# Substitutions in a nanobody against baculoviral IAP repeat-containing protein 3

The target was human baculoviral IAP repeat-containing protein 3.

Target sequence: MGSSHHHHHHSSGLVPRGSHMLSCELYRMSTYSTFPAGVPVSERSLARAGFYYTGVNDKVKCFCCGLMLDNWKRGDSPTEKHKKLYPSCRFVQSLNSV

Starting nanobody, numbered sequentially rather than by an antibody scheme: QVQLVETGGGLVQAGGSLRLSCAASGNSVRFLLMGWYRQAPGKQRELVAAIISGGIPFYADSVQGRFTISRDNAKNAVYLQMNSLTPEDTAVYFCNAFTLNPRDPDRVIFYWGQGTQVTVSS

Predicted starting complex, target first:
């Protein structure tokens, strides 16, 4: 939870209230433009699992819980690894409810 | 092959406005997201604004309320209206888009324009 509760929503209402850019899968995908070639997990699978690219090596970070992962190997499932390592993440829990 | 071409850059005094346009050639490509990045000298390229195919826009905090992004899906084009410009907005602005790789739809193909210079003088 952030340290500040600023309720100044005067930006014309063109952006949905309470939206966070990184909560959108397409925006998480957009962060991968410099993702290294040859990493054996796909940008789409990483984004689907809640991760955006940090810009450093193959390190990614969950938009919701802040879990950072790197050193991806062939056969890794980003979603399953996320669930295993931080099952209390609210995003991970939302994946289970469907 | 798909090319993104930016227009609309230039020199403007602080407080002024510019409108950037970017259009894609090869009209058969459907982009999932189009957007604008900028890069000032000696700095890393940063996101300015983006818009998904459903029309929902997103903005960097530094431009929220001053810049407006829109897209025209029929023309395969994206626009950035920049108001209340300050010298801190001086940068090369790049159009960006992505689609899924048709041969491996878990992979992403990114497209970049060549950039257009925006210079805001005090």
């Amino acid at each position: 939870m952030g340290s500040s509760h600023h309720h100044h929503h005067h930006s014309s209402g063109l952006v949905p209230r309470g939206s966070h850019m990184l909560s959108c899968e397409l925006y998480r995908m957009s962060t991968y433009s410099t993702f290294p070639a040859g990493v054996p997990v796909s940008e789409r699978s990483l984004a689907r699992a809640g991760f955006y690219y940090t810009g450093v090596n193959d390190k990614v970070k969950c938009f919701c819980c802040g879990l950072m992962l790197d050193n991806w190997k062939r056969g890794d499932s980003p979603t399953e690894k996320h669930k295993k390592l931080y099952p209390s993440c609210r995003f991970v829990q939302s994946l289970n409810s469907v | 092959q798909v090319q993104l071409v930016e227009t609309g850059g230039g020199l403007v005094q602080a407080g002024g406005s510019l409108r950037l346009s970017c259009a894609a050639s090869g009209n058969s490509v459907r982009f999932l997201l189009m957007g604008w990045y900028r890069q000032a000298p000696g700095k890393q390229r940063e996101l300015v604004a983006a818009i998904i195919s459903g029309g929902i826009p997103f903005y960097a905090d530094s431009v929220q309320g001053r810049f407006t992004i829109s897209r025209d899906n029929a023309k395969n084009a994206v626009y950035l209206q920049m108001n209340s410009l300050t010298p801190e907005d001086t940068a090369v602005y790049f159009c960006n888009a992505f689609t899924l790789n048709p041969r491996d739809p878990d992979r992403v193909i990114f497209y970049w324009g060549q950039g257009t210079q925006v210079t805001v003088s005090s």

All structures were computer models, and the effects on binding were predicted from them, not measured.

## 1. Arg107Phe

Arg107Phe brought a large decline in predicted affinity from the starting design. In the binder's CDR3 loop, Arg107 had hydrogen-bonded to the backbone of target Val39 and Val41, rested against Ser42 and formed a salt bridge with Glu43. Phenylalanine offers neither the charge nor the hydrogen-bond donors, which probably explains why the variant could not be placed reliably. The starting sequence remained the working design.

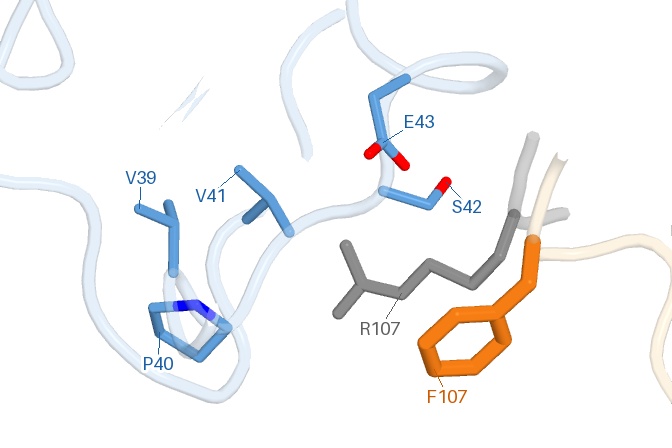
Arg107Phe overlaid on the earlier pose, with the old side chain gray, the new one orange and target Val39 to Glu43 blue. These views use one predicted model apiece and draw its polar contacts as dashes; only those that persist from model to model count as bonds in the text.

## 2. Ile56Ser/Phe58Glu/Leu100Phe/Phe110His

These substitutions were computed to weaken binding. In CDR2, Ile56 had made no consistent contact, while Phe58 lay against target Met21 and Tyr27. In CDR3, Leu100 had met target Arg44, and Phe110 had covered Ser30, Tyr32 and Ser33. Making both phenylalanines polar may have spoiled the packing, but no dependable pose emerged and no single change could be blamed. None was kept.

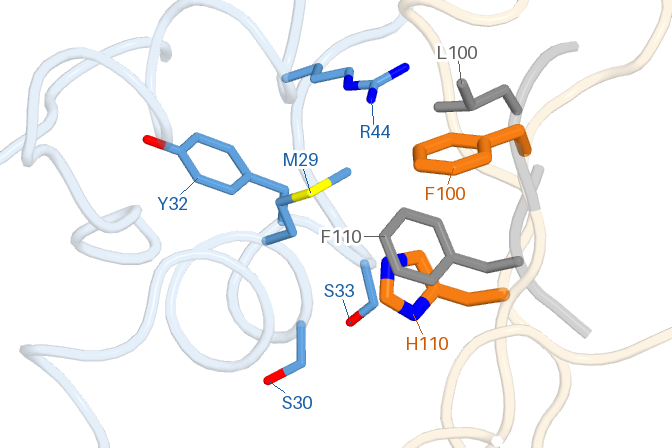
Phe110His and Leu100Phe with target Met29, Ser30, Tyr32, Ser33 and Arg44.

## 3. Ala50Trp/Pro105Leu/Arg107His/Phe110Asn

This combination seemed to hurt modelled binding badly and was discarded. Binder Ala50 had only grazed target Tyr27, and the Pro105 backbone had hydrogen-bonded to target Arg44. The new contacts were uncertain, but replacing both Arg107 and Phe110 plausibly removed much of CDR3's hold.

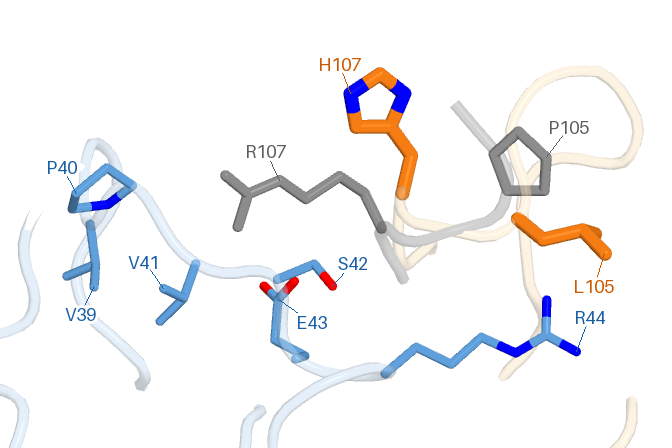
Arg107His and Pro105Leu overlaid on the earlier pose, beside target Val39 to Arg44.

## 4. Leu32Arg/Pro57Arg/Tyr59Phe/Arg107Glu

Predicted affinity fell far below that of the working design, which was retained. Binder Leu32, in CDR1, had leaned on target Leu26, while Pro57 and Tyr59 in CDR2 made little or no contact. The variant put a charge at a hydrophobic contact and an acid where arginine had paired with target Glu43. Either could have hurt, and there was no trustworthy pose to examine.

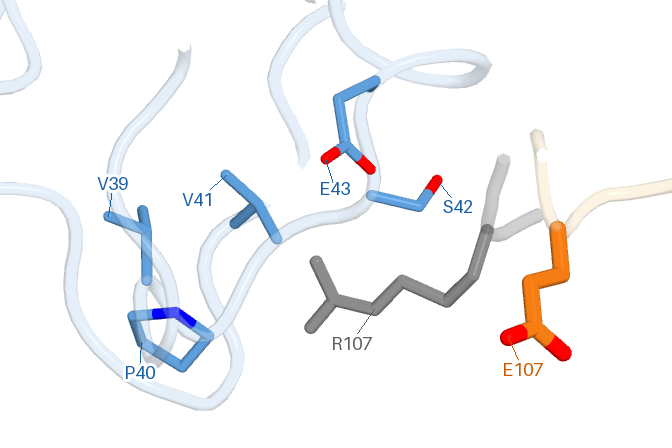
Arg107Glu with target Val39 to Glu43.

## 5. Val108Leu

For Val108Leu, the computation gave tighter binding. This CDR3 valine had scarcely reached target Met29 and Glu43, whereas leucine settled against both, suggesting that its extra carbon filled a gap. Elsewhere, binder Leu47 gained contact with target Pro16, and binder Phe98 lost target Leu26. The variant became the working design.

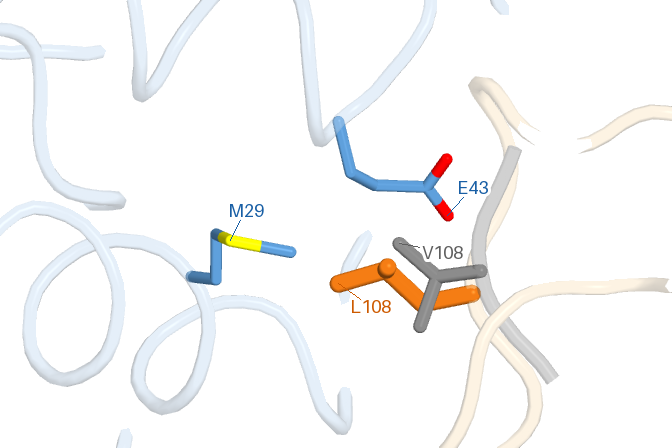
Val108Leu with target Met29 and Glu43.

## 6. Ala50Arg

Ala50Arg appeared to hurt binding in the prediction. Where the CDR2 alanine had brushed target Tyr27, arginine lay against Met21, Tyr27 and Ser30, and hydrogen-bonded to Ser30 and the Tyr27 backbone. These added contacts did not explain the decline, though partly burying a charge may have cost more than they returned. Alanine stayed.

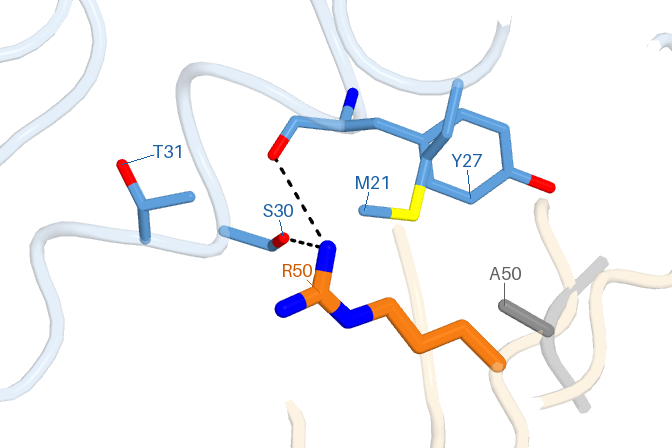
Ala50Arg with target Met21, Tyr27, Ser30 and Thr31.

## 7. Leu33Met

Leu33Met improved predicted affinity and was carried forward. In the working design this CDR1 leucine had contacted target Tyr27, and the longer, more flexible methionine reached Leu26 too. The pose also moved: binder Leu47 traded target Pro16 and Met21 for Tyr27, binder Phe58 gained target Cys24, and binder Ile52 lost target Tyr27. The benefit may therefore have come partly from this resettling.

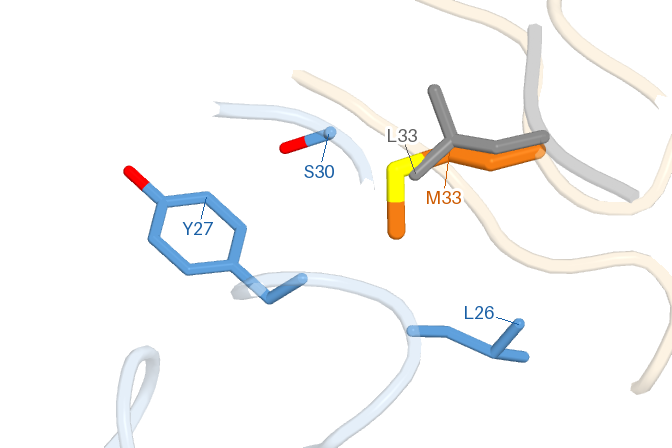
Leu33Met with target Leu26, Tyr27 and Ser30.

## 8. Met33Thr/Asp106Phe/Arg107Lys/Phe110Tyr

Much weaker binding was computed for this set, and it was dropped. Binder Asp106 had made backbone hydrogen bonds to target Ser42 and Arg44, plus a salt bridge to Arg48 that phenylalanine cannot form. Lysine kept Arg107's charge without its branched array of donors, threonine shortened residue 33, and tyrosine added a hydroxyl at 110. The binding mode was unresolved, and these effects could not be separated.

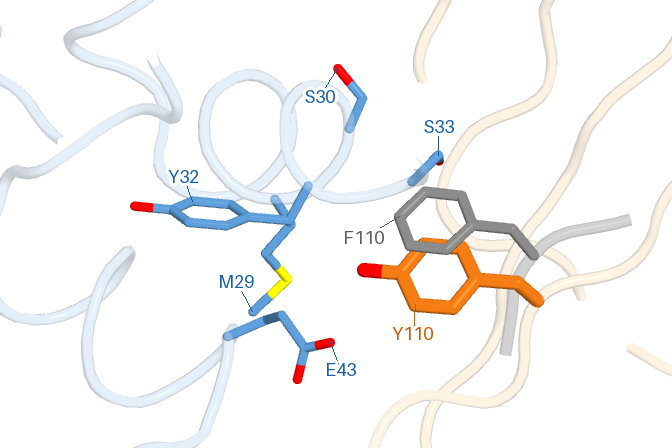
Phe110Tyr with target Met29, Ser30, Tyr32, Ser33 and Glu43.

## 9. Tyr59Trp

Tyr59Trp seemed not to matter for predicted binding. Both rings at this CDR2 position only skimmed target Met21, so the extra bulk apparently found nothing to engage. The working design kept tyrosine.

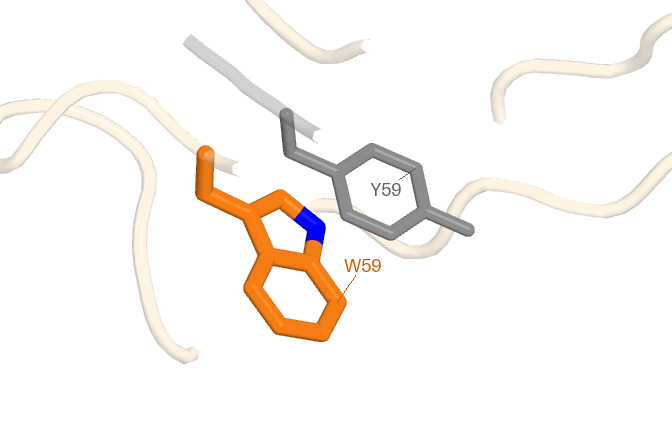
Tyr59Trp, with no target residue near enough to draw.

## 10. Arg30Ser/Met33Leu/Gly54Ser/Leu108Val

Expected affinity declined steeply with these substitutions, and none was adopted. Binder Arg30 and Gly54 had had no stable target partners, whereas Met33 had contacted target Leu26 and Tyr27, and Leu108 target Met29 and Glu43. Reversing the two earlier gains was the likeliest cause, although the variant gave no reliable pose and the serines may have contributed.

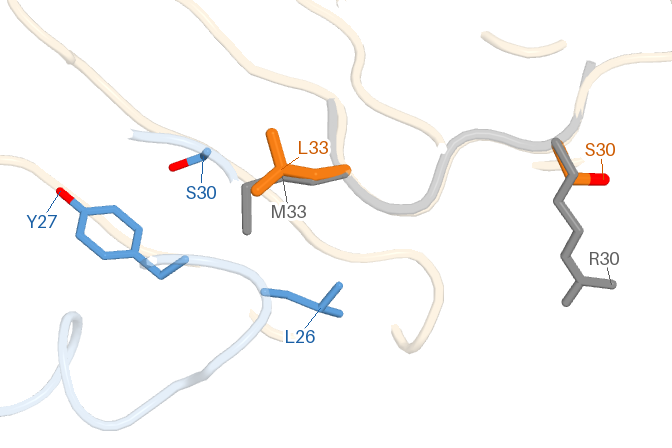
Met33Leu and Arg30Ser overlaid on the earlier pose, with target Leu26, Tyr27 and Ser30.

## 11. Leu32Ser

Leu32Ser was computed to bind more weakly. The CDR1 leucine had nestled against target Leu26, which the small, polar serine hardly reached. Losing that hydrophobic contact probably accounted for the result, and leucine was kept.

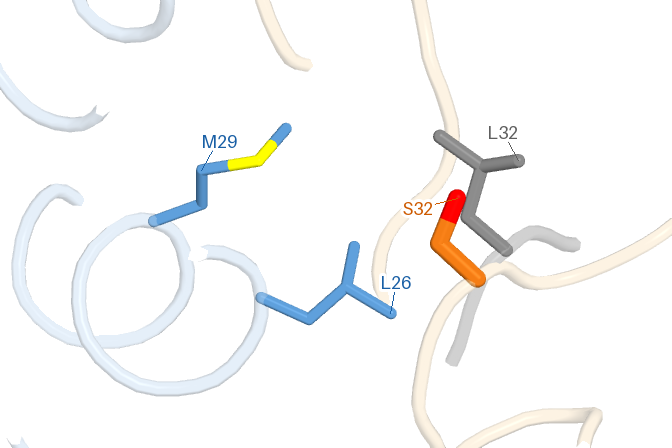
Leu32Ser with target Leu26 and Met29.

## 12. Phe110Ile

Phe110Ile appeared to hurt predicted binding severely. The ring had spanned target Ser30, Tyr32 and Ser33, but isoleucine held only Ser33. As the binder shifted, its Tyr37 and Asn96 picked up target Ser33, and its Asp106 leaned on target Arg44. Meanwhile binder Met33, Phe58 and Pro105 lost their links to target Tyr27, Met21 and Arg44, respectively. A branched side chain seemed a poor replacement for the flat ring, so Phe110 stayed.

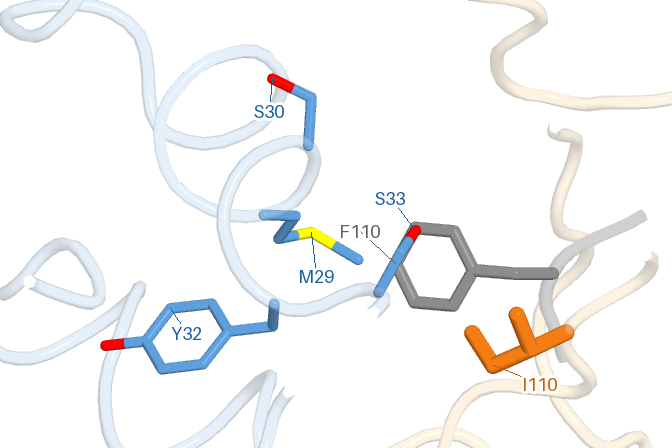
Phe110Ile with target Met29, Ser30, Tyr32 and Ser33.

## 13. Phe110Tyr

Phe110Tyr alone caused a large decline in modelled affinity and was set aside. Tyrosine preserved the contacts with target Ser30, Tyr32 and Ser33 and added a hydrogen bond to the Met29 backbone, so the contacts did not explain the loss. Perhaps the hydroxyl was crowded, or costly to remove from water.

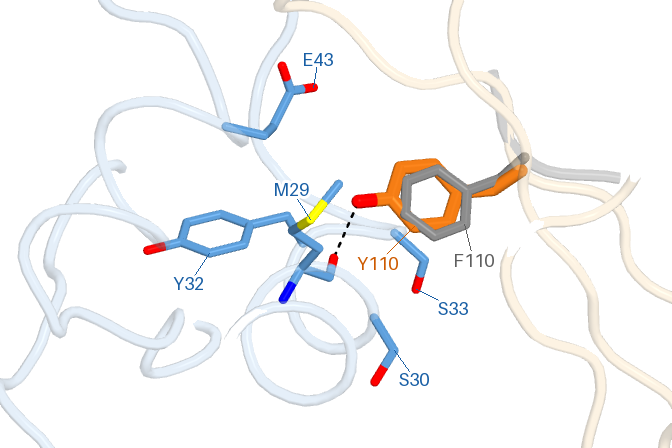
Phe110Tyr beside target Met29, Ser30, Tyr32, Ser33 and Glu43.

## 14. Leu32Val/Gly54Ser/Leu100Phe/Asp106Glu

Tighter binding was computed for this variant, which became the working design. Binder Val32 kept the contact with target Leu26, and Ser54, like glycine, had no steady partner. Binder Phe100 reached target Met29 as well as Arg44. Binder Glu106 retained the backbone bonds to target Ser42 and Arg44 and the salt bridge to Arg48, while adding a side-chain hydrogen bond to Ser42.

Elsewhere, binder Leu108 gained target Arg44, and binder Met33 lost target Tyr27. The greater reach at 100 and 106 offered a plausible explanation, but no substitution was tested alone.

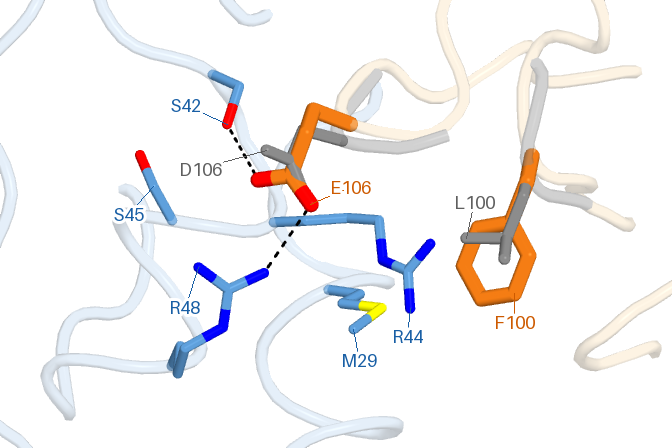
Asp106Glu and Leu100Phe with target Met29, Ser42, Arg44, Ser45 and Arg48.

## 15. Arg107Tyr

Arg107Tyr seemed very harmful to predicted binding and was rejected. No convincing pose was found. A neutral hydroxyl presumably could not replace arginine's bonds to the backbone of target Val39 and Val41, or its charge pairing with Glu43.

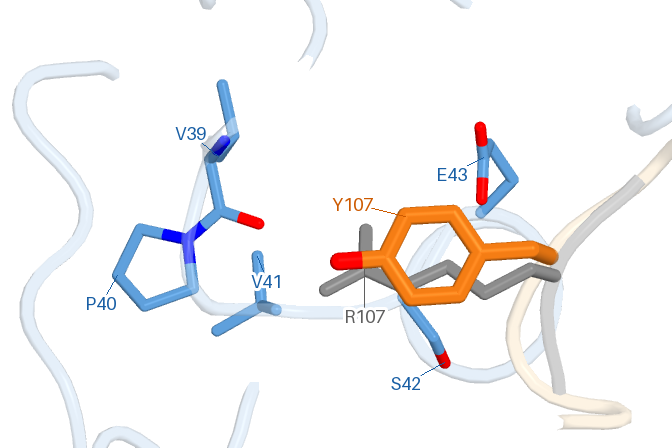
Arg107Tyr overlaid on the earlier pose, beside target Val39 to Glu43.

## 16. Arg107Phe

Repeated on the current working design, Arg107Phe again lowered predicted affinity sharply and left the binder's placement uncertain. The gains elsewhere apparently could not compensate for losing the polar bonds to target Val39, Val41 and Glu43. Arginine remained.

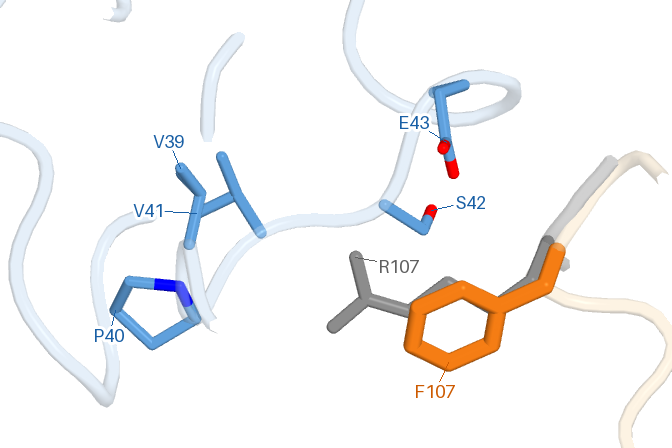
Arg107Phe overlaid on the earlier pose, with target Val39 to Glu43.

## 17. Pro105Asp

Computed binding was essentially unaltered by Pro105Asp. This CDR3 position bonded to target Arg44 through its backbone, which aspartate also did, without adding a salt bridge. The pose shifted, with binder Leu108 losing target Arg44 and binder Gln44 meeting His6 in the target's histidine tag, a contact unlikely to matter for the natural protein. Proline was retained.

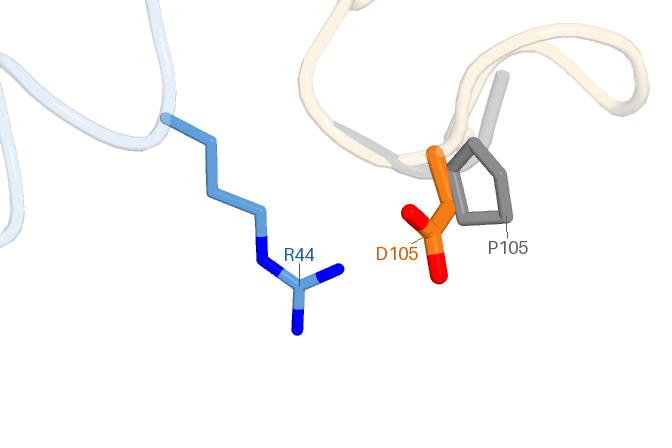
Pro105Asp with target Arg44, the old binder overlaid on the new pose.

## What the predictions favored

The best design was variant 14, carrying Leu32Val/Leu33Met/Gly54Ser/Leu100Phe/Asp106Glu/Val108Leu. Its interface was modelled with confidence, and its predicted binding was far better than at the start.

Final sequence: QVQLVETGGGLVQAGGSLRLSCAASGNSVRFVMMGWYRQAPGKQRELVAAIISSGIPFYADSVQGRFTISRDNAKNAVYLQMNSLTPEDTAVYFCNAFTFNPRDPERLIFYWGQGTQVTVSS

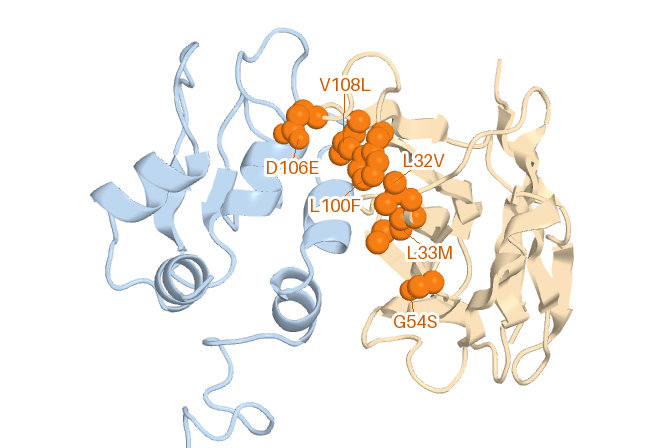
The final complex, with the target pale blue, the binder pale orange and side chains changed from the start as orange spheres.

The predictions favored a binder anchored by CDR3, above all by arginine at 107, facing target Val39, Val41 and Glu43, and phenylalanine at 110, over target Ser30, Tyr32 and Ser33. Leucine at 108 suited target Met29 and Glu43 better than valine. Phenylalanine at 100, against target Met29 and Arg44, and glutamate at 106, bonded to target Ser42 and Arg48, were supported only as part of a group.

The target's Met21, Cys24, Leu26 and Tyr27 were best met by hydrophobic binder residues: leucine or valine at 32 and methionine at 33, alongside Leu47, Ile52 and Phe58. Binder positions 59 and 105 each tolerated a substitution without benefit.

The models argued against replacing the binder's Arg107, exchanging Phe110 even for tyrosine, making position 32 polar or putting arginine at 50. They tended to reward modest extensions of existing packing, whereas an extra hydrogen bond was no guarantee of tighter predicted binding.